The target is an iron-sulfur cluster biosynthesis family protein from Companilactobacillus, possibly a single domain of it. The binder is a 121-residue nanobody.

Target sequence: MKLNIKPQAKEYLANKIPTKSNLLLTTTDGANNYANNSATCALVYSFQLIIINKPDSKFSIAVDNNAGYQIWMNPAEEYLFNDGLNLDFSHGSLVLSDNGGVMDSAVPVIDWRNLVK

Starting binder: QVQLVESGGGSVQAGGSLRLSCAASGVISGNYAMGWFRQAPGKQREFVAAIKWFLGTTYYADSVKGRFTITRDNAKNTMYLQMDSLKPEDTAVYYCNAVLVTGVDGMESYWGQGTQVTVSS

Backbone model:
């Protein structure tokens, strides 16, 4: 799995977190909210970059990148991604995309380092 | 919009087999990935298997590799999960999922209502 971090996103992240930080690329778990019995409602996936202190064994897929971060994903979410992952910065937010198009135009960076003991 | 209907659930003895089906209907344009998730009482939902609809690439949870096989029939817009060598820990409600991977902004996820699979020892 490879993530291309574009220059504006690199600059944004460098202002938020140190190089070599441990990050999770994951969803807000919106997929746990399944549709009711009569109709399938579309749910929009919300992606997050989560800063953590130490590796989490559930997130065992390494995401290679051009910015020196230690990025990990959950194998259970791998099917959500196509080839050609890009992280860009546009209109004040991180934008995640792949060869299928924009996946999320407002990806937050969430600091979990002080909430997990 | 996409509607997903699961079928093929039921009760079976350990070591037995079941085949789940998920028929997709509605507007099915662009690239989709489809998959199966399961949830046992008191547990979090877990990933089982998925397939990229047009590429045919498959993904399996470690707990089901070698026992479960995901396939698709493009002409019928139907995904299948062949479940062999079933174990009591496979007992769960199985949910069909579809994800639109070609969206302009955001990804859309659709879920079926689930089908019960019960494996008795």
């Amino acid at each position: 799995m490879k993530l291309n971090i574009k220059p504006q996103a690199k600059e944004y992240l460098a202002n938020k977190i140190p190089t070599k930080s441990n990050l999770l690329l994951t969803t807000t778990d919106g997929a746990n909210n399944y549709a009711n019995n009569s109709a399938t409602c579309a749910l929009v996936y919300s992606f997050q970059l989560i800063i953590i202190n130490k590796p989490d064994s559930k997130f065992s897929i390494a995401v290679d990148n051009n910015a020196g971060y230690q990025i990990w994903m959950n194998p259970a979410e791998e099917y959500l991604f196509n080839d050609g992952l890009n992280l860009d910065f546009s209109h004040g937010s991180l934008v995640l995309s792949d060869n299928g198009g924009v996946m999320d135009s407002a990806v937050p960076v969430i600091d979990w380092r002080n909430l997990v003991k | 919009q996409v509607q997903l209907v699961e079928s093929g659930g039921g009760s079976v003895q350990a070591g037995g087999s079941l085949r789940l089906s998920c028929a997709a209907s509605g507007v099915i344009s662009g690239n989709y990935a489809m998959g199966w998730f399961r949830q046992a009482p008191g547990k979090q939902r877990e990933f089982v298997a998925a397939i990229k609809w047009f590429l045919g690439t498959t993904y399996y949870a470690d707990s089901v590799k070698g026992r479960f096989t995901i396939t698709r029939d493009n002409a019928k817009n139907t995904m299948y999960l062949q479940m062999d060598s079933l174990k009591p820990e496979d007992t769960a409600v199985y949910y069909c999922n579809a994800v639109l991977v070609t969206g302009v902004d955001g990804m859309e996820s659709y879920w079926g209502q689930g089908t019960q699979v019960t494996v008795s020892s």

The site combines a helical patch around target Tyr79 and Leu80 with nearby loops and strands, including Leu43 to Phe47 and Gly100 to Ser105. Numbering is sequential along each chain rather than by an antibody scheme. All structures and outcomes here are computed, and none has been measured experimentally. Every change is in the binder, and each variant is made from and compared with the baseline, the best design so far.

## Variant 1

Once p.Val101His is in the sequence, predicted affinity is higher. The CDR3 valine only grazes target Gly100. Histidine hydrogen-bonds to target Asp98 and the Val102 backbone, and packs against Gly100, Gly101 and Met103. A longer, polar side chain appears to reach partners that valine cannot use. This variant becomes the baseline.

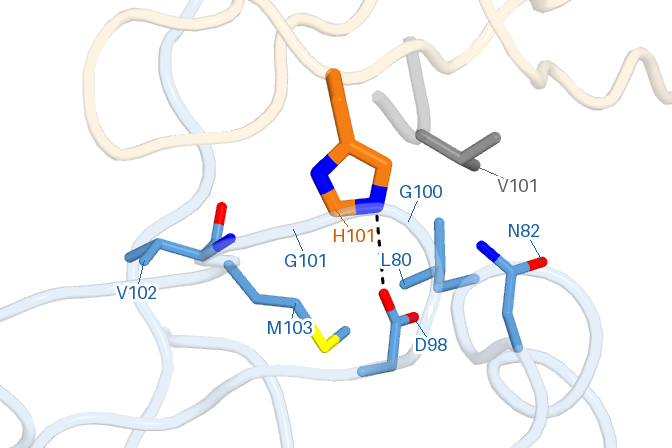
Binder p.Val101His near target Asp98 and Gly100 to Met103, with the old side chain gray, the new one orange and target residues blue. Here and below, any dashes link polar atoms that lie close in one sampled model; the text follows the consensus of the predictions, so the two can differ.

## Variant 2

For p.Ala50Gly, p.Asn97His, p.Gly106Arg and p.Tyr110Val together, modelled binding is lower. Without its methyl group, CDR2 position 50 almost loses touch with target Tyr79. Binder Arg106 gains a salt bridge to target Asp104 but gives up glycine's backbone hydrogen bond to Val102. Binder Val99 and Met107 also lose packing on target Tyr79 and Leu80, respectively. Looser contact with the helix may outweigh the new charge pair.

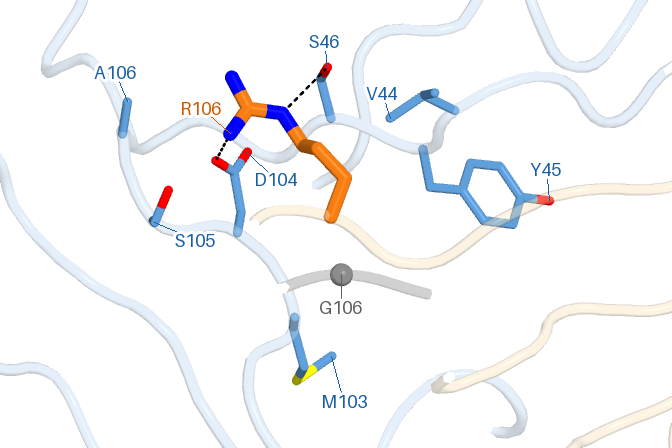
Binder p.Gly106Arg near target Val44, Ser46 and Asp104.

## Variant 3

The variant with p.Ala50Pro, p.Tyr59Phe, p.His101Arg and p.Ser109Arg is predicted to bind far worse. Binder Arg101 and Arg109 form salt bridges to target Asp98 and Asp29, respectively, but the pose shifts. Binder Phe47 and position 59 stop packing on target Tyr79, and binder Lys52 loses hydrogen bonds to Tyr79 and Asn82. The salt bridges do not seem to compensate, although no single change can be blamed.

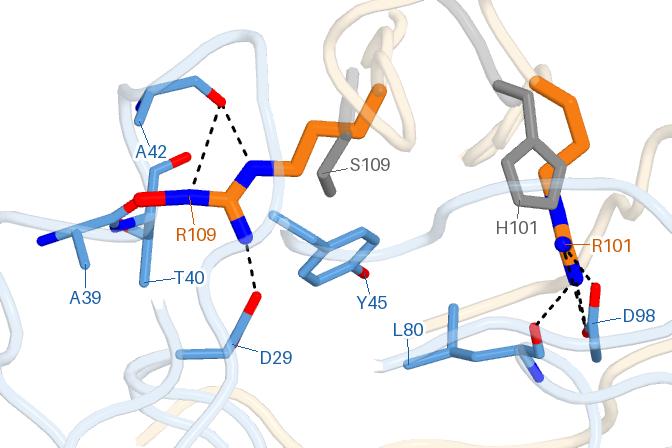
Binder p.His101Arg and p.Ser109Arg with target Asp29, Tyr45, Leu80 and Asp98.

## Variant 4

In the p.Ala50Trp variant, the binder's computed hold on the target is weaker. Alanine packs only on target Tyr79, whereas tryptophan also reaches Pro75, Ala76 and Glu78. The pose again shifts, costing the same binder Phe47 and Lys52 contacts as in variant 3. The large ring probably crowds a space suited to a methyl group.

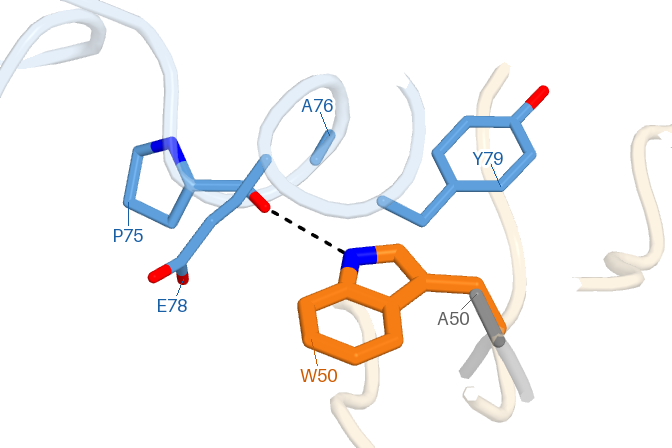
Binder p.Ala50Trp beside target Pro75, Ala76, Glu78 and Tyr79.

## Variant 5

Carrying p.His101Gln, the binder is expected to attach about as firmly. Glutamine keeps the hydrogen bond to target Asp98 and adds bonds to Asn82 and the Gly101 backbone, while contacts with Val102 and Met103 lapse. A neutral hydrogen-bond donor of similar reach seems able to replace the ring. The baseline keeps histidine.

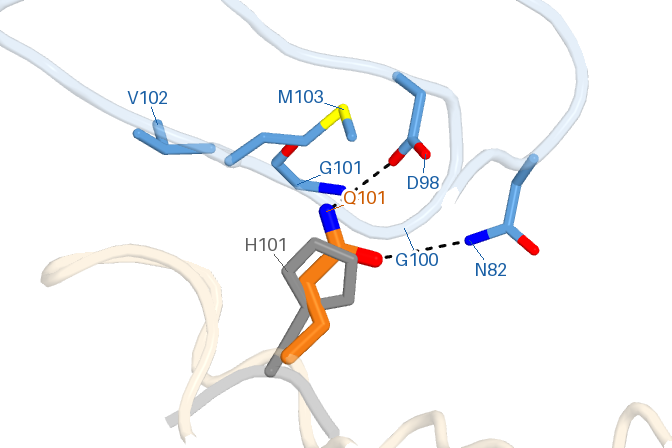
Binder p.His101Gln among target Asn82, Asp98, Gly100 and Gly101.

## Variant 6

With p.His101Val and p.Ser109Asp, predicted binding moves downward. Binder Asp109 preserves serine's backbone hydrogen bond to target Leu43 and its packing on Tyr45. Valine still meets target Gly100 and Gly101 but cannot hydrogen-bond to Asp98. Given variant 1, this reversal could account for the decline.

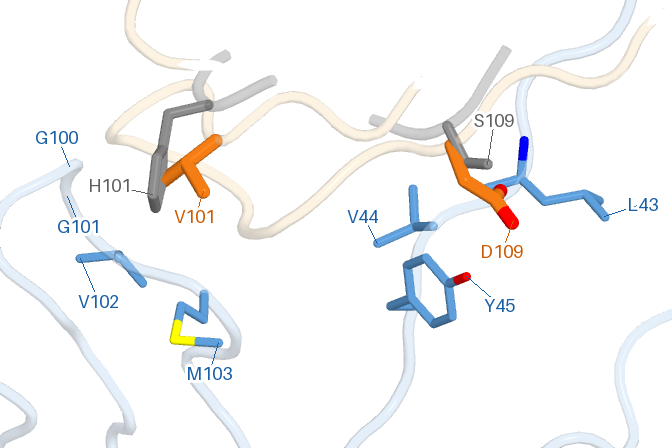
Binder p.His101Val and p.Ser109Asp with target Leu43, Tyr45, Gly100 and Gly101.

## Variant 7

Once p.Lys52Ile is introduced, computed affinity is much lower. The CDR2 lysine hydrogen-bonds to target Asn82 and the backbones of Tyr79 and Phe81. Isoleucine retains only the packing on Tyr79, and binder His101 loses contacts too. Lysine's amino group probably suits the exposed carbonyl oxygens at this helix end, to which a hydrocarbon side chain cannot donate hydrogen bonds.

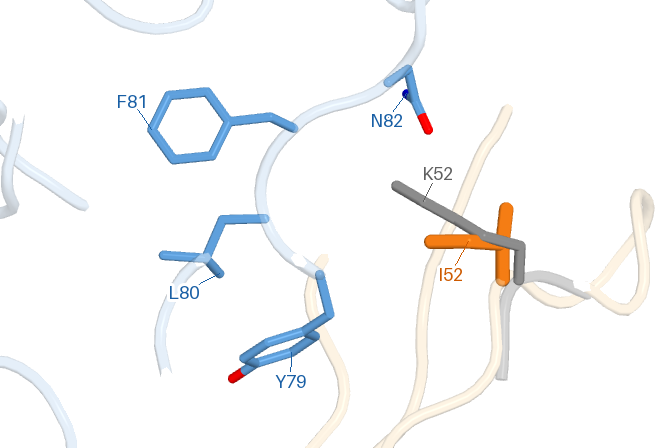
Binder p.Lys52Ile beside target Tyr79 to Asn82.

## Variant 8

For p.Asn31Leu with p.Tyr110Ile, modelled binding is roughly steady. CDR1 position 31 loses a marginal contact with target Asn82, and position 110 now only brushes Cys41 and Ala42. Binder Lys52 loses some hydrogen bonds, but binder Tyr32 gains bonds to the target Phe81 and Asn82 backbones, perhaps compensating. Neither change is retained.

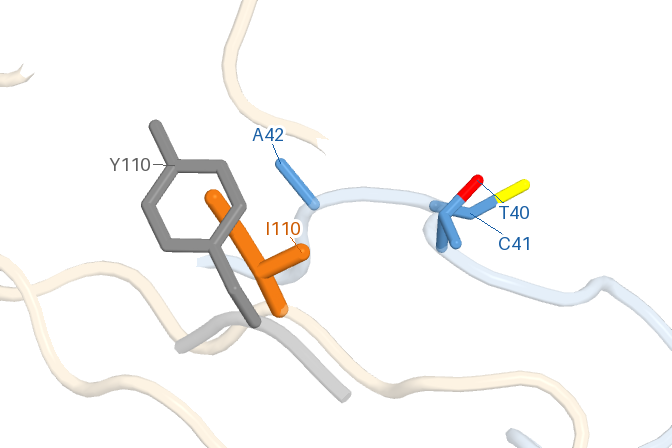
Binder p.Tyr110Ile near target Thr40, Cys41 and Ala42.

## Variant 9

The variant with p.His101Val and p.Gly106Tyr binds worse, according to the prediction. Binder Tyr106 packs on target Val44 in place of glycine's backbone bond to Val102. Binder Val101 makes only glancing contacts, so losing histidine's hydrogen bonds is again a plausible cause.

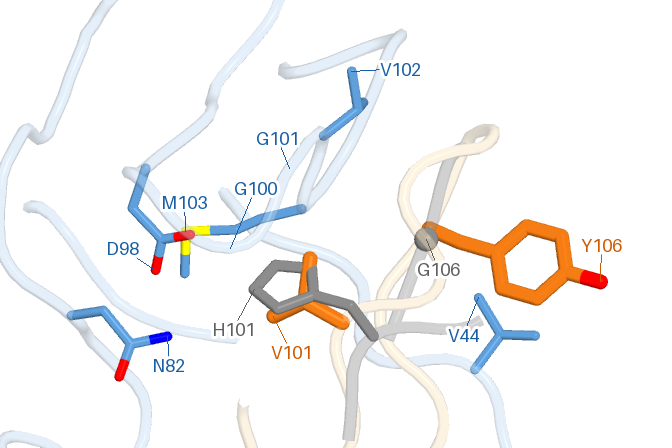
Binder p.His101Val and p.Gly106Tyr with target Val44, Asp98 and Val102.

## Variant 10

In the p.Asn97His variant, the modelled hold is essentially unchanged. Histidine keeps asparagine's hydrogen bond to target Tyr79, adds one to Tyr45 and packs on both rings. Binder Val99 meanwhile loses Tyr79, so contact may simply be redistributed within CDR3. The baseline stands.

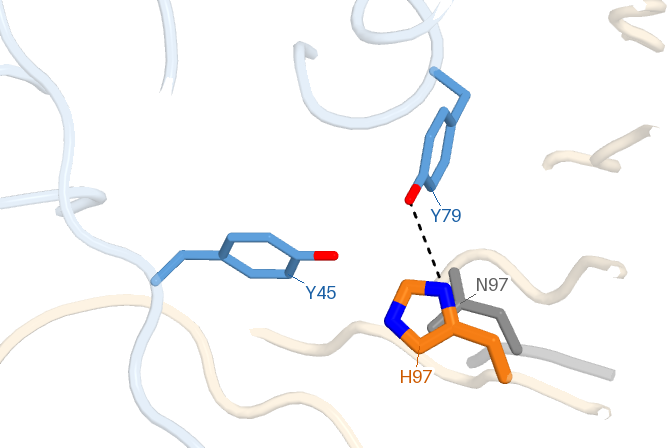
Binder p.Asn97His with target Tyr45 and Tyr79.

## Variant 11

Carrying p.Lys52Leu, p.Val99Met, p.His101Val and p.Met107Leu, the binder is predicted to attach far less firmly. No reliable pose emerges, so new contacts cannot be assigned. The set removes the polar groups of binder Lys52 and His101, each useful in earlier comparisons, and leaves the separate effects at 99 and 107 unknown.

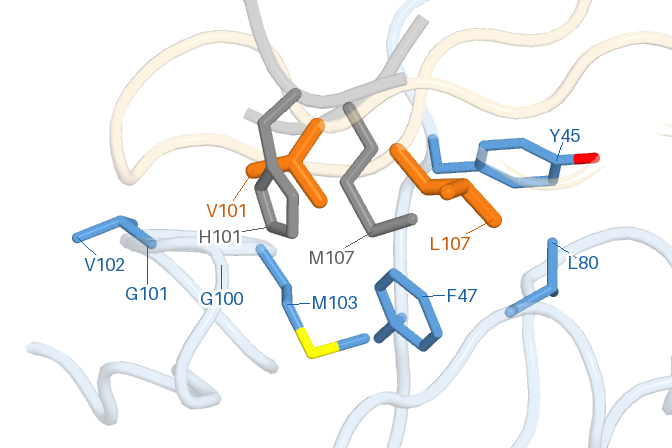
Binder p.Met107Leu and p.His101Val, laid onto the baseline's pose, near target Tyr45, Phe47, Leu80 and Met103.

## Variant 12

With p.Tyr59Lys, p.Val99Tyr, p.Met107Phe and p.Tyr110Thr, computed binding moves sharply downward. The placement is again too uncertain to interpret. In the baseline, binder Val99 and Met107 both pack on target Tyr45 and Leu80, so aromatic replacements might crowd each other. Losing the binder Tyr59 ring beside target Glu78 and Tyr79 could also matter.

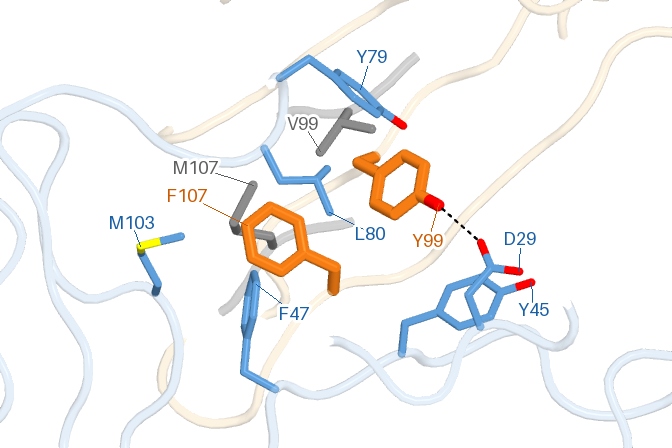
Binder p.Met107Phe and p.Val99Tyr with target Tyr45, Phe47, Tyr79 and Leu80.

## Variant 13

Once p.Val99Tyr is present alone, expected affinity is lower. Tyrosine keeps valine's packing on target Tyr45 and Leu80 but not Tyr79. Binder Met107 loses its packing on target Tyr45, Phe47 and Leu80, suggesting that the bulky ring displaces it from their shared hydrophobic surface.

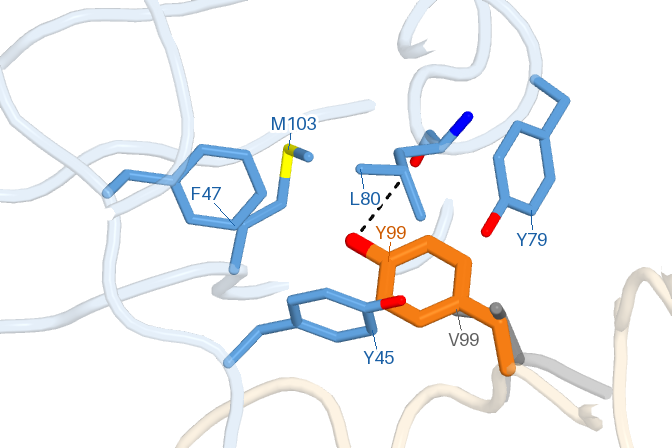
Binder p.Val99Tyr near target Tyr45, Phe47, Tyr79 and Leu80.

## Variant 14

For p.Tyr110Ile alone, predicted binding is about level. Tyrosine packs on target Ala42, while isoleucine makes no consistent contact. This end of CDR3 seems to contribute little, and the baseline is kept.

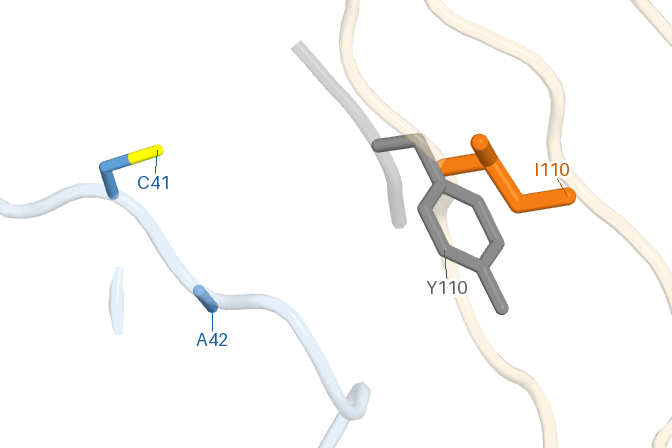
Binder p.Tyr110Ile near target Cys41 and Ala42.

## Variant 15

The variant with p.Gly106Glu and p.Tyr110Phe is modelled to bind about equally. Binder Glu106 only skims target Val102 and Met103, without glycine's backbone bond, and binder Phe110 loses Ala42. Neither contact appears essential, and neither change is adopted.

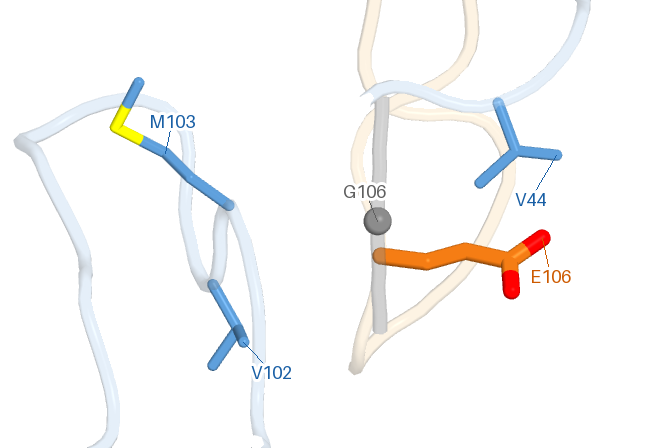
Binder p.Gly106Glu near target Val44, Val102 and Met103.

## Variant 16

In the variant with p.Asp105Gly and p.Gly106Arg, the computed hold is much the same. Position 105 lies loosely against target Val102 to Ser105 with either residue. Binder Arg106 trades the Val102 backbone bond for packing on target Val44. This part of CDR3 appears tolerant, and the baseline stays.

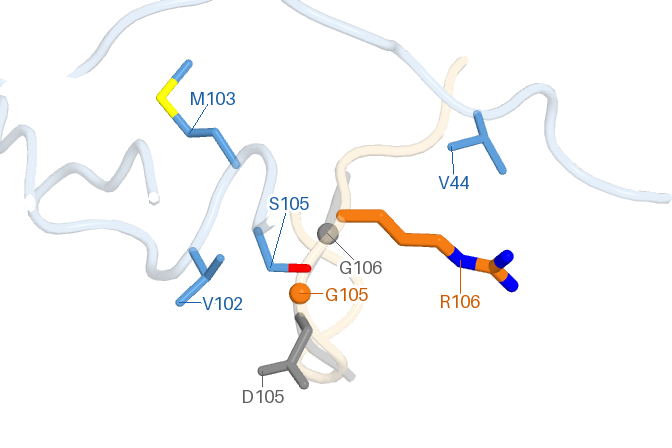
Binder p.Gly106Arg and p.Asp105Gly with target Val44, Val102, Met103 and Ser105.

## Variant 17

Carrying p.Asn97Leu, p.Asp105Trp, p.Glu108Phe and p.Ser109His, the binder is expected to attach more firmly. Binder Leu97 replaces a hydrogen bond to target Tyr79 with packing. Binder Phe108 packs on target Val44, where glutamate only skirted the loop. Binder His109 keeps the backbone bond to target Leu43 and the Tyr45 packing, adding contacts with Ala42 and Leu43. Binder Trp105 scarcely reaches the target.

Fuller coverage of this largely nonpolar loop may explain the gain, but no change is isolated. All four enter the baseline.

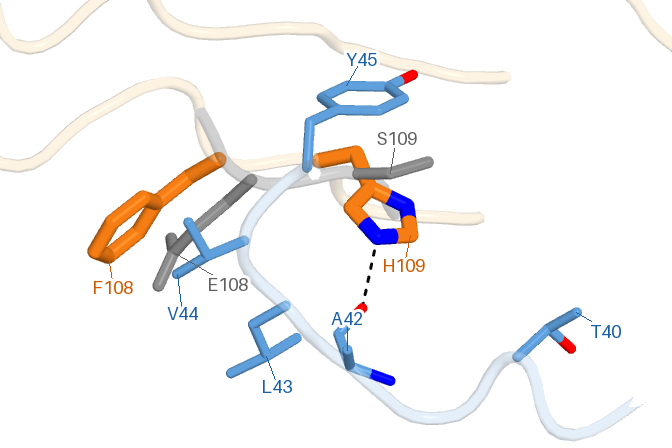
Binder p.Ser109His and p.Glu108Phe along target Ala42 to Tyr45.

## Variant 18

With p.Trp105Asp and p.Met107Leu, predicted binding moves upward. The restored binder Asp105 packs on target Val102. Binder Leu107 keeps methionine's packing on target Tyr45, Phe47, Leu80 and Met103 and its backbone bond to Tyr45, and adds a backbone bond to Met103. The less flexible leucine may settle the loop, though removing tryptophan could also help. Both changes are retained.

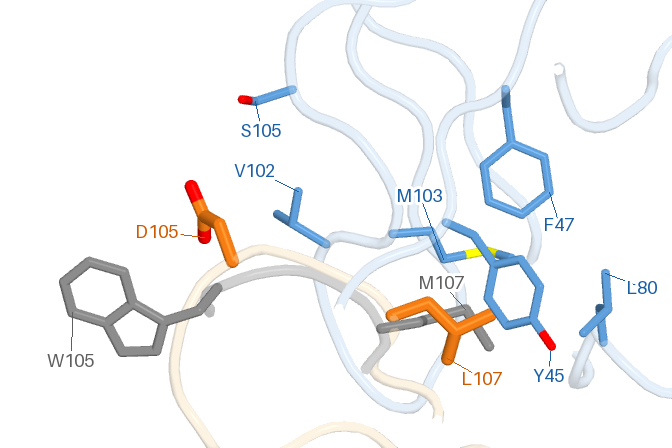
Binder p.Met107Leu and p.Trp105Asp with target Tyr45, Phe47, Leu80, Val102 and Met103.

## Overall design and target preferences

Variant 18 is the best design, with a confidently modelled interface and predicted binding far better than at the start. Its net changes, all in CDR3, are p.Asn97Leu, p.Val101His, p.Met107Leu, p.Glu108Phe and p.Ser109His.

Final binder: QVQLVESGGGSVQAGGSLRLSCAASGVISGNYAMGWFRQAPGKQREFVAAIKWFLGTTYYADSVKGRFTITRDNAKNTMYLQMDSLKPEDTAVYYCLAVLHTGVDGLFHYWGQGTQVTVSS

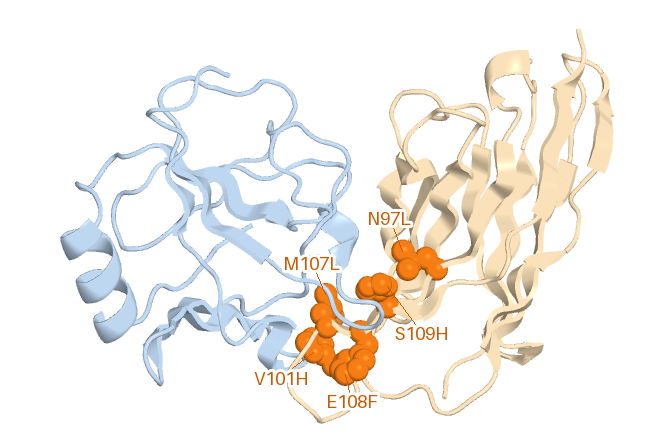
The final complex, with the target pale blue, the binder pale orange and side chains that differ from the start as orange spheres.

The predictions favor enclosing target Tyr79 with binder Phe37, Phe47, Tyr59, Leu97 and a small Ala50, while Lys52 donates hydrogen bonds at the helix end. They favor compact aliphatic residues, binder Val99 and Leu107, against target Tyr45 and Leu80, and a neutral donor, histidine or glutamine, at binder 101 facing target Asp98. Backbone pairing with target Leu43, Tyr45 and Met103 holds CDR3 in place. Binder Phe108 and His109 cover the target's Leu43 to Tyr45 loop, although they, Leu97 and Leu107 are supported as gains only in combination.

Binder positions 106 and 110 appear permissive. The predictions argue against bulky aromatics at binder 50 or 99, purely hydrophobic residues at 52 or 101, and new salt bridges that come at the expense of packing around target Tyr79.